# A minibinder against archaeal V-type ATP synthase subunit D

Our starting design was a helical minibinder of 63 residues, modelled against the helices of subunit D of an archaeal V-type ATP synthase. Every structure and binding effect here was a prediction model's educated guess, and nothing was measured.

The target sequence: MSAERLEVHPTRLELIALRRRKTLAEGIADILQKDLEVLIFSLVEYRGKASILRTQLYDILTISYRKFIEAEMVSGSMKVKELALTTTPIEFDVETSTATGVLGIQFPSLKLIKQKENEQKLRLSLCDAPIQLEEAASKINNVMDAIVELASLTAAIRELLEVISLKRRQINRIQFKLIPQFNTTIEYIEYMLEEIEQQDAIRVRVLQRKRKERAEKSYETDSV

The starting design: MKEQIIKLLRKAGFSERSIRRAIKHIEDQGGSQANYHRFLMHQLDQIFEGEDDWDEIVDKFIS

Computed backbone of the complex, before any changes:
Amino acid sequence: MSAERLEVHPTRLELIALRRRKTLAEGIADILQKDLEVLIFSLVEYRGKASILRTQLYDILTISYRKFIEAEMVSGSMKVKELALTTTPIEFDVETSTATGVLGIQFPSLKLIKQKENEQKLRLSLCDAPIQLEEAASKINNVMDAIVELASLTAAIRELLEVISLKRRQINRIQFKLIPQFNTTIEYIEYMLEEIEQQDAIRVRVLQRKRKERAEKSYETDSV
Amino acid sequence: MKEQIIKLLRKAGFSERSIRRAIKHIEDQGGSQANYHRFLMHQLDQIFEGEDDWDEIVDKFIS
């Protein structure tokens, strides 16, 4: 995979300019690589948090389901259905905002908003409910908070992956296209300038020898 | 980030005047890491297009 050489004149001015452009490109790649490392660290952190939260959510749902089954065993499914029909549905809203994260990256942030300001909530204990059903209901409230938090983490992870992919493409363009082009062109100019210098050195020596020969001839003629 | 960019510009041969002009412009826009990243991307685009006049690159960024 040889890099395409840039079309430039082999001069010392062009060589200096190319070396400066290479230095700048290498420095930009280094800075982008450091940014990428920070983003990957954040991605691993967020992914870990999401994994823990997902496991907690599964555990909570499993426990809640078991408590629900226990409530049906104690009171019968008809009583549980009766309690559900007499209970005011819990209403939730999700507020969407934009959070600024690592390196100024903006991603969506979700908040759960509970619609309980009109305190008309029917309590299960007042409805002669089994304690297992109250335990299940309490755990389900926690599930909603966890779901919204997991959604926020997932959105952040998705945005981080997108930015990481962009950064990788930028770095690859510099490292596998731009820098090889500069290196190939720099090597060409260095070779051409070395050849030019060798030819000039030969010419200077030839001219100096011719001047010495002429000076010696003139001296010989005068001494006659 | 600011310090890293200044070091890079000096190593690449930017004049101190050009460095000060670029940094002042970035700070005037808020001085965030995003603003400095935008400057780096501008430098990269100019290098890719073959521009080798550092003062011209800074002038284009500021204007």

Let me show you how it sat. On binder helix 1, Leu8, Lys11 and Ala12 lay along the target stretch from Thr23 to Ile28. On binder helix 3, Leu40, Met41, Leu44, Ile47 and Phe48 covered a greasy strip that included the target's Leu24, Ile28, Ile31, Ile174 and Leu178. Farther along, binder Trp54 rested against the target's Arg20 and Arg21. Each new design was compared with the best so far, which I will call the working design.

## Helix 1 and the middle of helix 3

The first design had tryptophan in place of Ala12, a binder residue that touched target Leu24 and made a backbone hydrogen bond to target Arg20. Per the model, this mutation probably lowered affinity a great deal. The binder could no longer be placed reliably, and I suspect that so large a ring had no room between the helices.

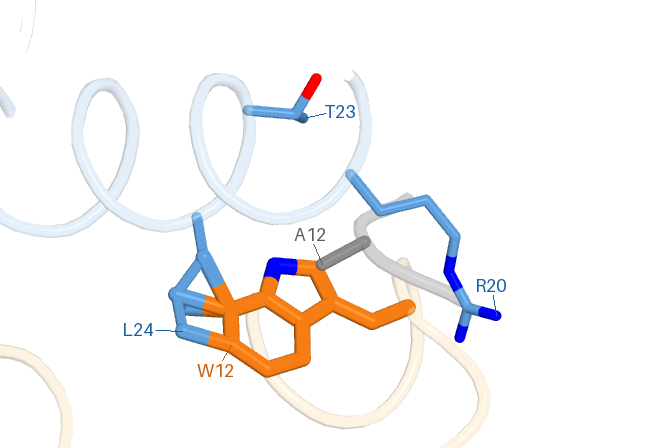
Tryptophan (orange) in place of binder Ala12 (gray), with the target's Arg20, Thr23 and Leu24 in blue. Throughout, dashed lines are the polar contacts of just the one model drawn; the text goes by what most predictions agree on, which may be fewer bonds.

Next came valine in place of Leu8 and aspartate in place of Met41. The leucine had touched the target's Leu24, Gly27 and Ile28, and the methionine its Leu32 and Gln170. The pair made for a better predicted binder, which became the working design. Val8 sat against the target's Gly27 and Ile31, Asp41 hydrogen-bonded to target Gln170, and binder His37 now reached target Asp35. Perhaps the shorter side chains let the helices settle differently, though neither mutation could be credited alone.

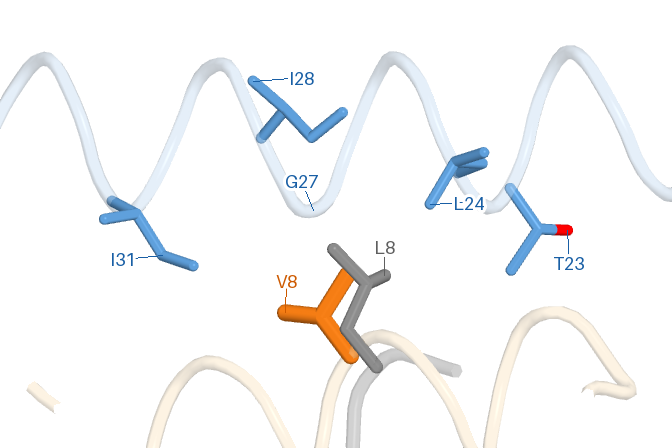
Valine in place of binder Leu8, with the target's Leu24, Gly27, Ile28 and Ile31.

Now consider leucine in place of Gln4, together with arginine in place of His37. The glutamine lay against target Ile31, while the histidine hydrogen-bonded to target Asp35 and touched target Leu103. What happened to predicted binding was that it went down. Leu4 kept the Ile31 contact, and Arg37 formed a salt bridge with Asp35 but also came close to target Lys167. Repulsion between those positive charges may have outweighed the bridge, although the leucine could have contributed.

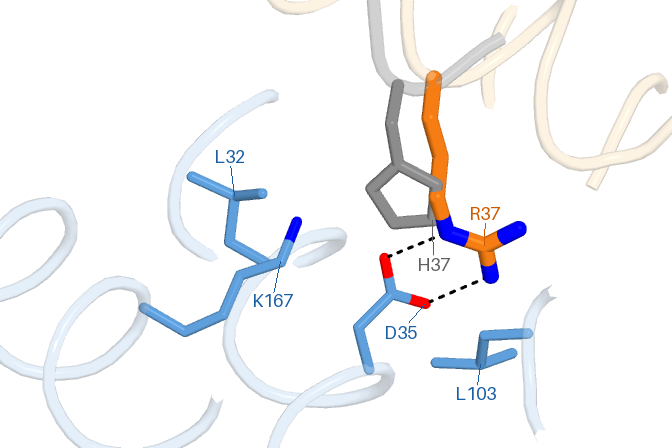
Arginine in place of binder His37, with the target's Asp35, Leu103 and Lys167.

## The end of helix 3 and its loop

In the loop after helix 3, one design put tryptophan in place of Glu51, which had only grazed target Arg21. In the prediction, this hurt binding badly, and no dependable bound arrangement emerged. The glutamate's faint contact did not explain so large a loss.

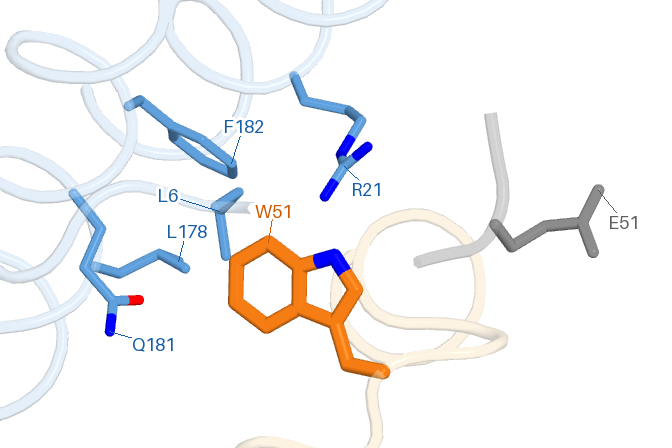
Tryptophan in place of binder Glu51, laid onto the earlier design's pose, with the target's Arg21, Leu178, Gln181 and Phe182.

Nearby was glutamate in place of Phe48, whose ring had leaned on the target's Arg173 and Leu178. According to the model, this probably boosted affinity, and the mutation joined the working design. Glu48 formed salt bridges with the target's Arg173 and Lys177 while still touching Leu178. Its neighbour Ile47 traded contacts with the target's Leu24 and Phe182 for Arg21 and Ala25. The likely lesson is that this edge of the greasy strip suited an acid, whose carbon stem could touch the leucine while its tip reached the positive charges.

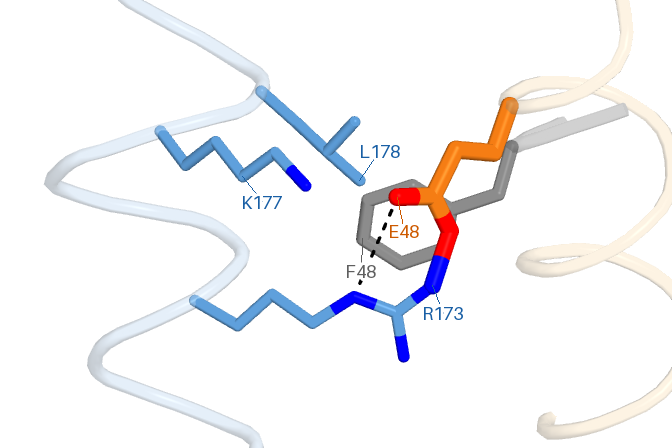
Glutamate in place of binder Phe48, with the target's Arg173, Lys177 and Leu178.

## Along the target from Glu14 to Asp35

Back on helix 1, we had aspartate in place of Gln4, which rested on target Ile31. That made for an essentially unchanged binder in the prediction, so the working design stood. Asp4 touched the same isoleucine, suggesting that this contact asked little of the side chain.

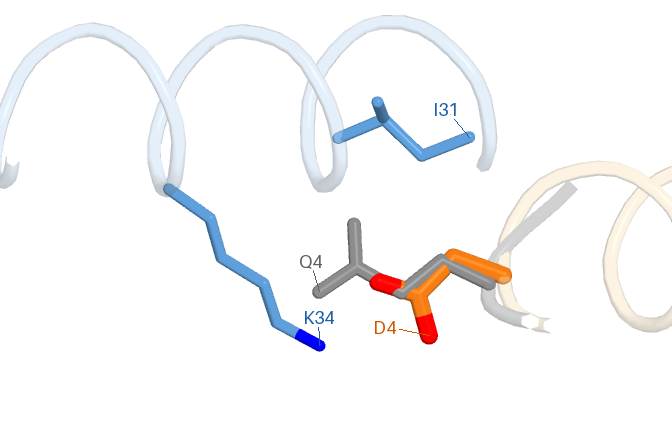
Aspartate in place of binder Gln4, with the target's Ile31 and Lys34.

Another design combined arginine in place of Lys11, which touched target Thr23, with tyrosine in place of Gly50, which just brushed target Arg21. Computed binding went down sharply. Arg11 stayed on Thr23, and Tyr50 hydrogen-bonded to the target's Glu14 and lay against its Leu18 and Arg21. But the binder shifted, losing the salt bridge from Glu48 to target Lys177 and the backbone hydrogen bond from Ile47 to Arg21. Accommodating the ring may have cost more than its contacts repaid.

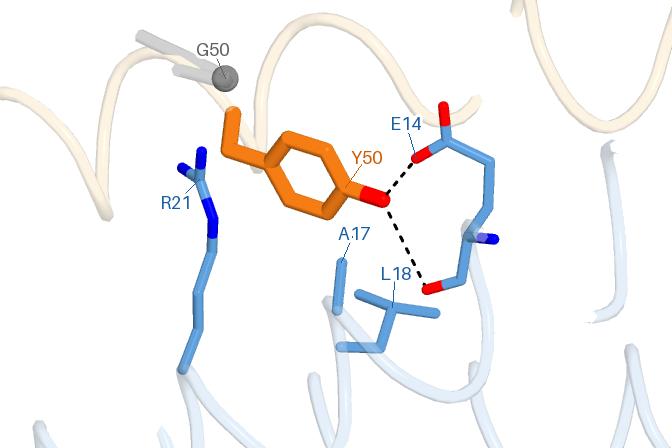
Tyrosine in place of binder Gly50, with the target's Glu14, Leu18 and Arg21.

What about serine in place of Gln4, that neighbour of target Ile31? As modelled, it neither helped nor hurt binding appreciably, and it was not kept. Even this small side chain retained the contact, which again pointed to a tolerant position.

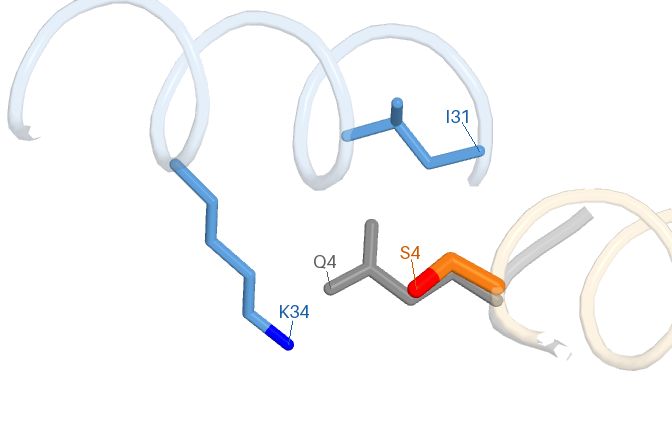
Serine in place of binder Gln4, with the target's Ile31 and Lys34.

Then came tyrosine in place of Lys11 and glutamine in place of Leu40. The lysine had touched target Thr23, and the leucine had nestled against the target's Ile28 and Ile31. Per the model, the pair probably lowered affinity severely, leaving no trustworthy placement of the binder. Pressing a polar amide against isoleucines seemed a likely cause, but the tyrosine could have shared the blame.

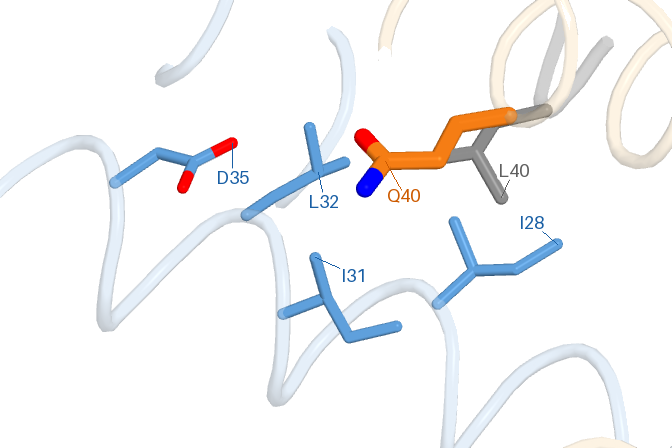
Glutamine in place of binder Leu40, with the target's Ile28, Ile31, Leu32 and Asp35.

The following design carried isoleucine in place of Gln4 and asparagine in place of Ala12, residues that touched the target's Ile31 and Leu24, respectively. These made for a binder of about the same predicted strength, and neither was carried forward. Ile4 stayed on Ile31, while Asn12 touched the target's Thr23 and Leu24 and hydrogen-bonded to the latter's backbone. Binder Lys11 and Gln43 lost contacts with those same residues, so gains and losses may have cancelled. Position 12 apparently had room for a modest side chain.

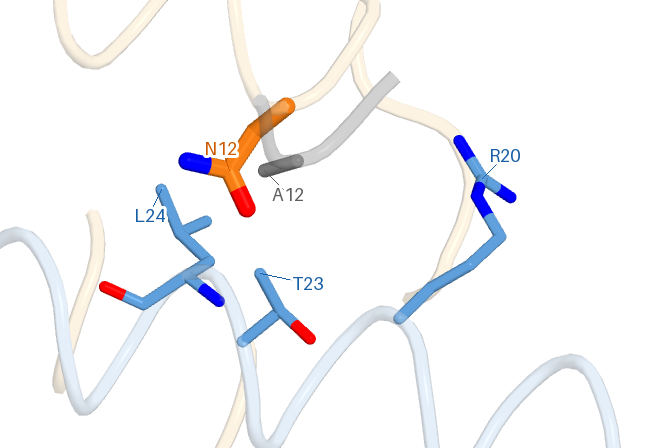
Asparagine in place of binder Ala12, with the target's Arg20, Thr23 and Leu24.

## The face of helix 3 and its flanks

Here we had methionine in place of Asp41, restoring the starting residue, and valine in place of Leu44. The aspartate had hydrogen-bonded to target Gln170, and the leucine had touched the target's Ile28, Gln170 and Ile174. Predicted binding went up, and both mutations entered the working design. Met41 lay against Gln170 without the hydrogen bond, while Val44 kept Ile28 and Ile174. The smaller valine may have fitted more comfortably, but it was never tested alone. Notice that opposite swaps at position 41 each appeared in an improved design, leaving its preference unsettled.

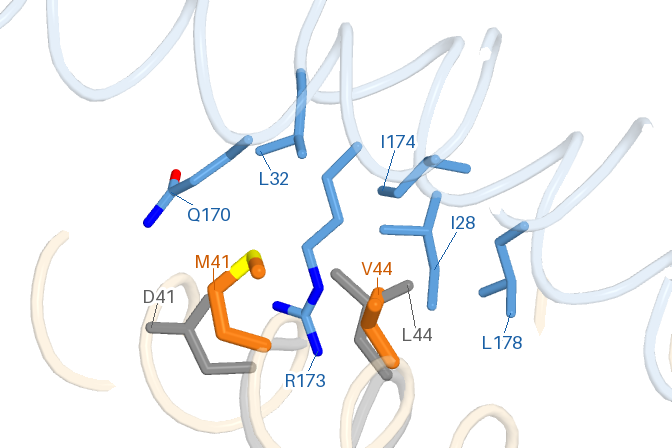
Valine in place of binder Leu44 and methionine in place of Asp41, with the target's Ile28, Leu32, Gln170 and Ile174.

Next were valine in place of Ile5 and glutamine in place of Ile47. Ile5 scarcely reached target Ile31, whereas Ile47 touched the target's Arg21, Ala25 and Leu178 and hydrogen-bonded to Arg21 through its backbone. This pair hurt modelled binding greatly. Val5 had no consistent contact, Gln47 only skimmed Arg21, and the binder moved, separating its His37 from target Lys167. My reading is that a hydrophobic anchor was lost at position 47, though the valine's part remained unknown.

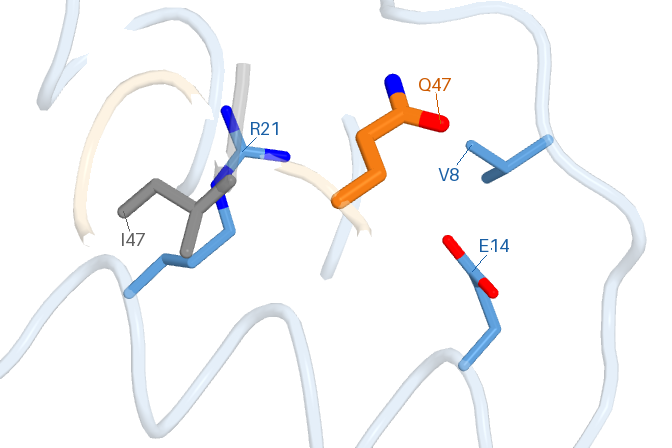
Glutamine in place of binder Ile47, with the old binder laid onto the new pose beside the target's Val8, Glu14 and Arg21.

Take phenylalanine in place of Gln43, paired with tyrosine in place of Gly50. The glutamine lay across the target's Leu24 and Ile28, and the glycine was at the fringe of target Arg21. The model indicated that affinity probably fell a long way. Phe43 kept only Leu24, Tyr50 touched the target's Val8 and Arg21 and hydrogen-bonded to its Glu14, and binder Asp52 left target Ala17. Both designs with Tyr50 had now fared poorly, hinting that the loop needed glycine's small size or backbone freedom.

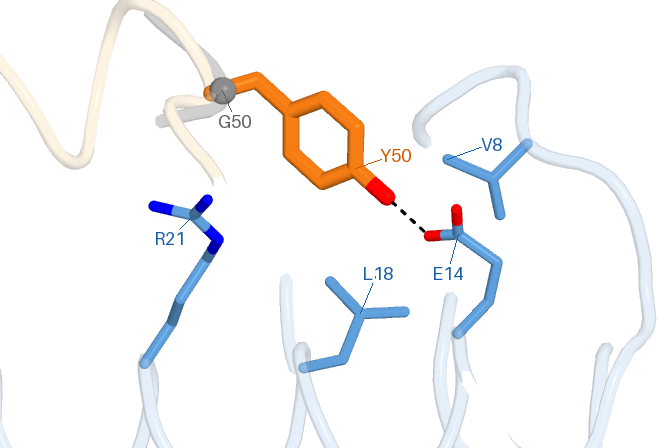
Tyrosine in place of binder Gly50, with the target's Val8, Glu14, Leu18 and Arg21.

Another design had serine in place of Glu48 and isoleucine in place of Gly50. The glutamate had bridged to the target's Arg173 and Lys177 and touched its Leu178, while the glycine hardly met target Arg21. Together they made for a far worse predicted binder, with no convincing docked structure. Serine could not supply those salt bridges, and a branched residue may have strained the loop, so either could have been responsible.

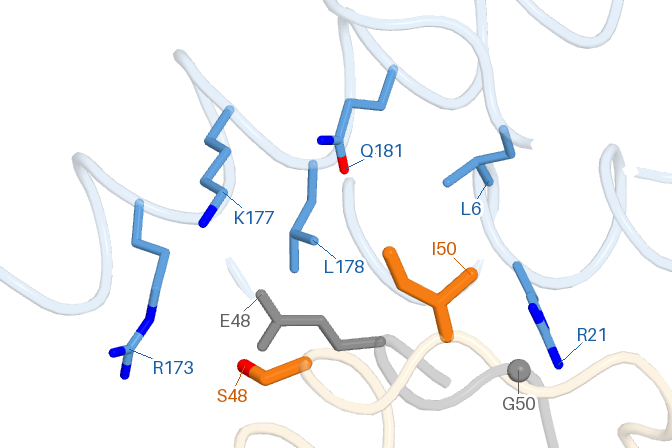
Serine in place of binder Glu48 and isoleucine in place of Gly50, with the target's Arg21, Arg173, Lys177 and Leu178.

Then we had isoleucine in place of Gln43, which touched the target's Leu24 and Ile28, and tyrosine in place of Glu51, which grazed target Arg21. Expected binding stayed roughly put, and the working design was retained. Both new residues kept their predecessors' contacts, which may be why little changed. So the earlier tryptophan result did not reflect a general ban on aromatic rings at position 51.

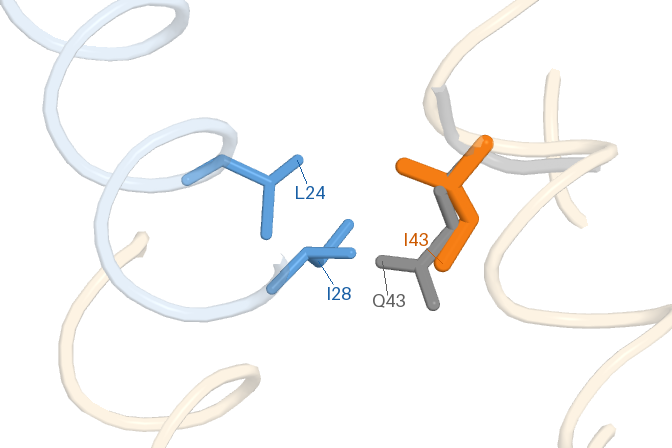
Isoleucine in place of binder Gln43, with the target's Leu24 and Ile28.

Farther up the helix was aspartate in place of His37, which by then hydrogen-bonded to the target's Lys167 and Gln170. In the calculation, this neither helped nor hurt binding much, and histidine stayed. Asp37 made a salt bridge with Lys167 but sat near the target's negative Asp35. As with arginine, attraction to one neighbour presumably came with repulsion from the other.

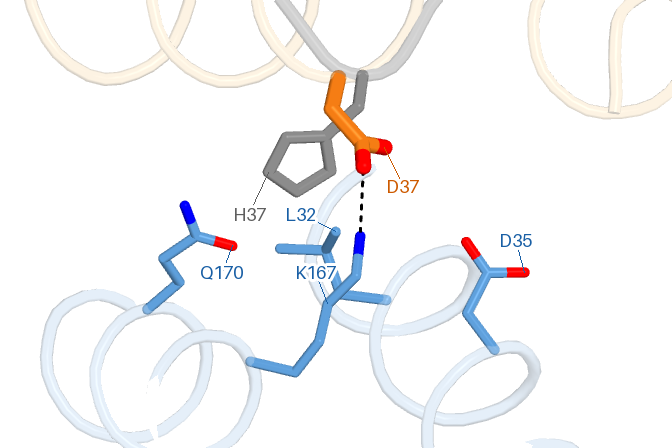
Aspartate in place of binder His37, with the target's Asp35, Lys167 and Gln170.

Now consider leucine in place of Gln43 with phenylalanine in place of Glu48. The glutamine had touched the target's Leu24 and Ile28, and the glutamate had paired with its Arg173 and Lys177. Per the model, these mutations probably lowered affinity. Leu43 touched only Ile28, and Phe48 lay against the target's Arg173 and Leu178 without salt bridges. Losing those bridges was the likely cause, given the earlier single mutation at position 48.

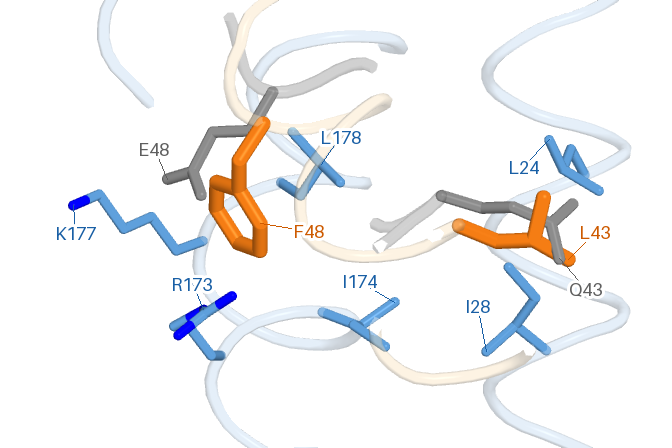
Phenylalanine in place of binder Glu48 and leucine in place of Gln43, with the target's Leu24, Ile28, Arg173 and Lys177.

## The whole interface

The best design overall had valine in place of Leu8, valine in place of Leu44 and glutamate in place of Phe48, with methionine back at position 41. It was predicted to bind far better than the start, and its interface was modelled with confidence.

Its sequence: MKEQIIKVLRKAGFSERSIRRAIKHIEDQGGSQANYHRFLMHQVDQIEEGEDDWDEIVDKFIS

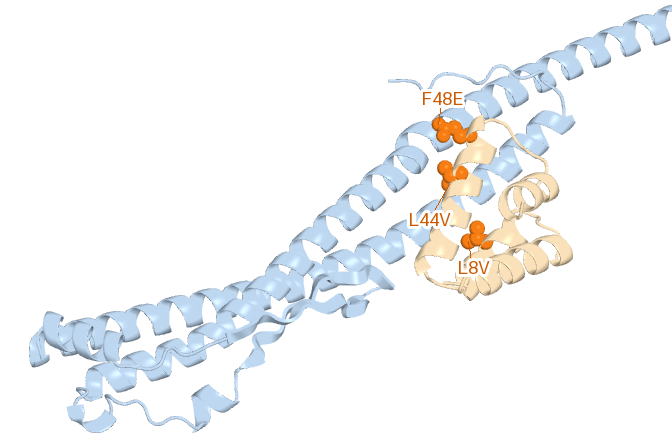
The whole final complex, with the target in pale blue, the binder in pale orange and the side chains that differ from the start as orange spheres.

So what did this target want? The predictions favored a hydrophobic centre, with binder Val8, Leu40, Val44 and Ile47 covering the target's Ala25, Ile28, Ile31, Ile174 and Leu178. Beside it they favored glutamate at binder position 48, facing the target's Arg173 and Lys177, the only gain isolated by a single mutation. Elsewhere on the binder, they favored a small or modest residue at 12, glycine at 50 and histidine at 37, where neither charge offered an advantage. Position 4 was permissive, 41 accepted methionine or aspartate, and 43 accepted glutamine or isoleucine.

The predictions argued most directly against tryptophan at binder positions 12 and 51. Less certainly, because those mutations came in pairs, they also argued against polar residues at 40 and 47, bulk at 50 and arginine at 37.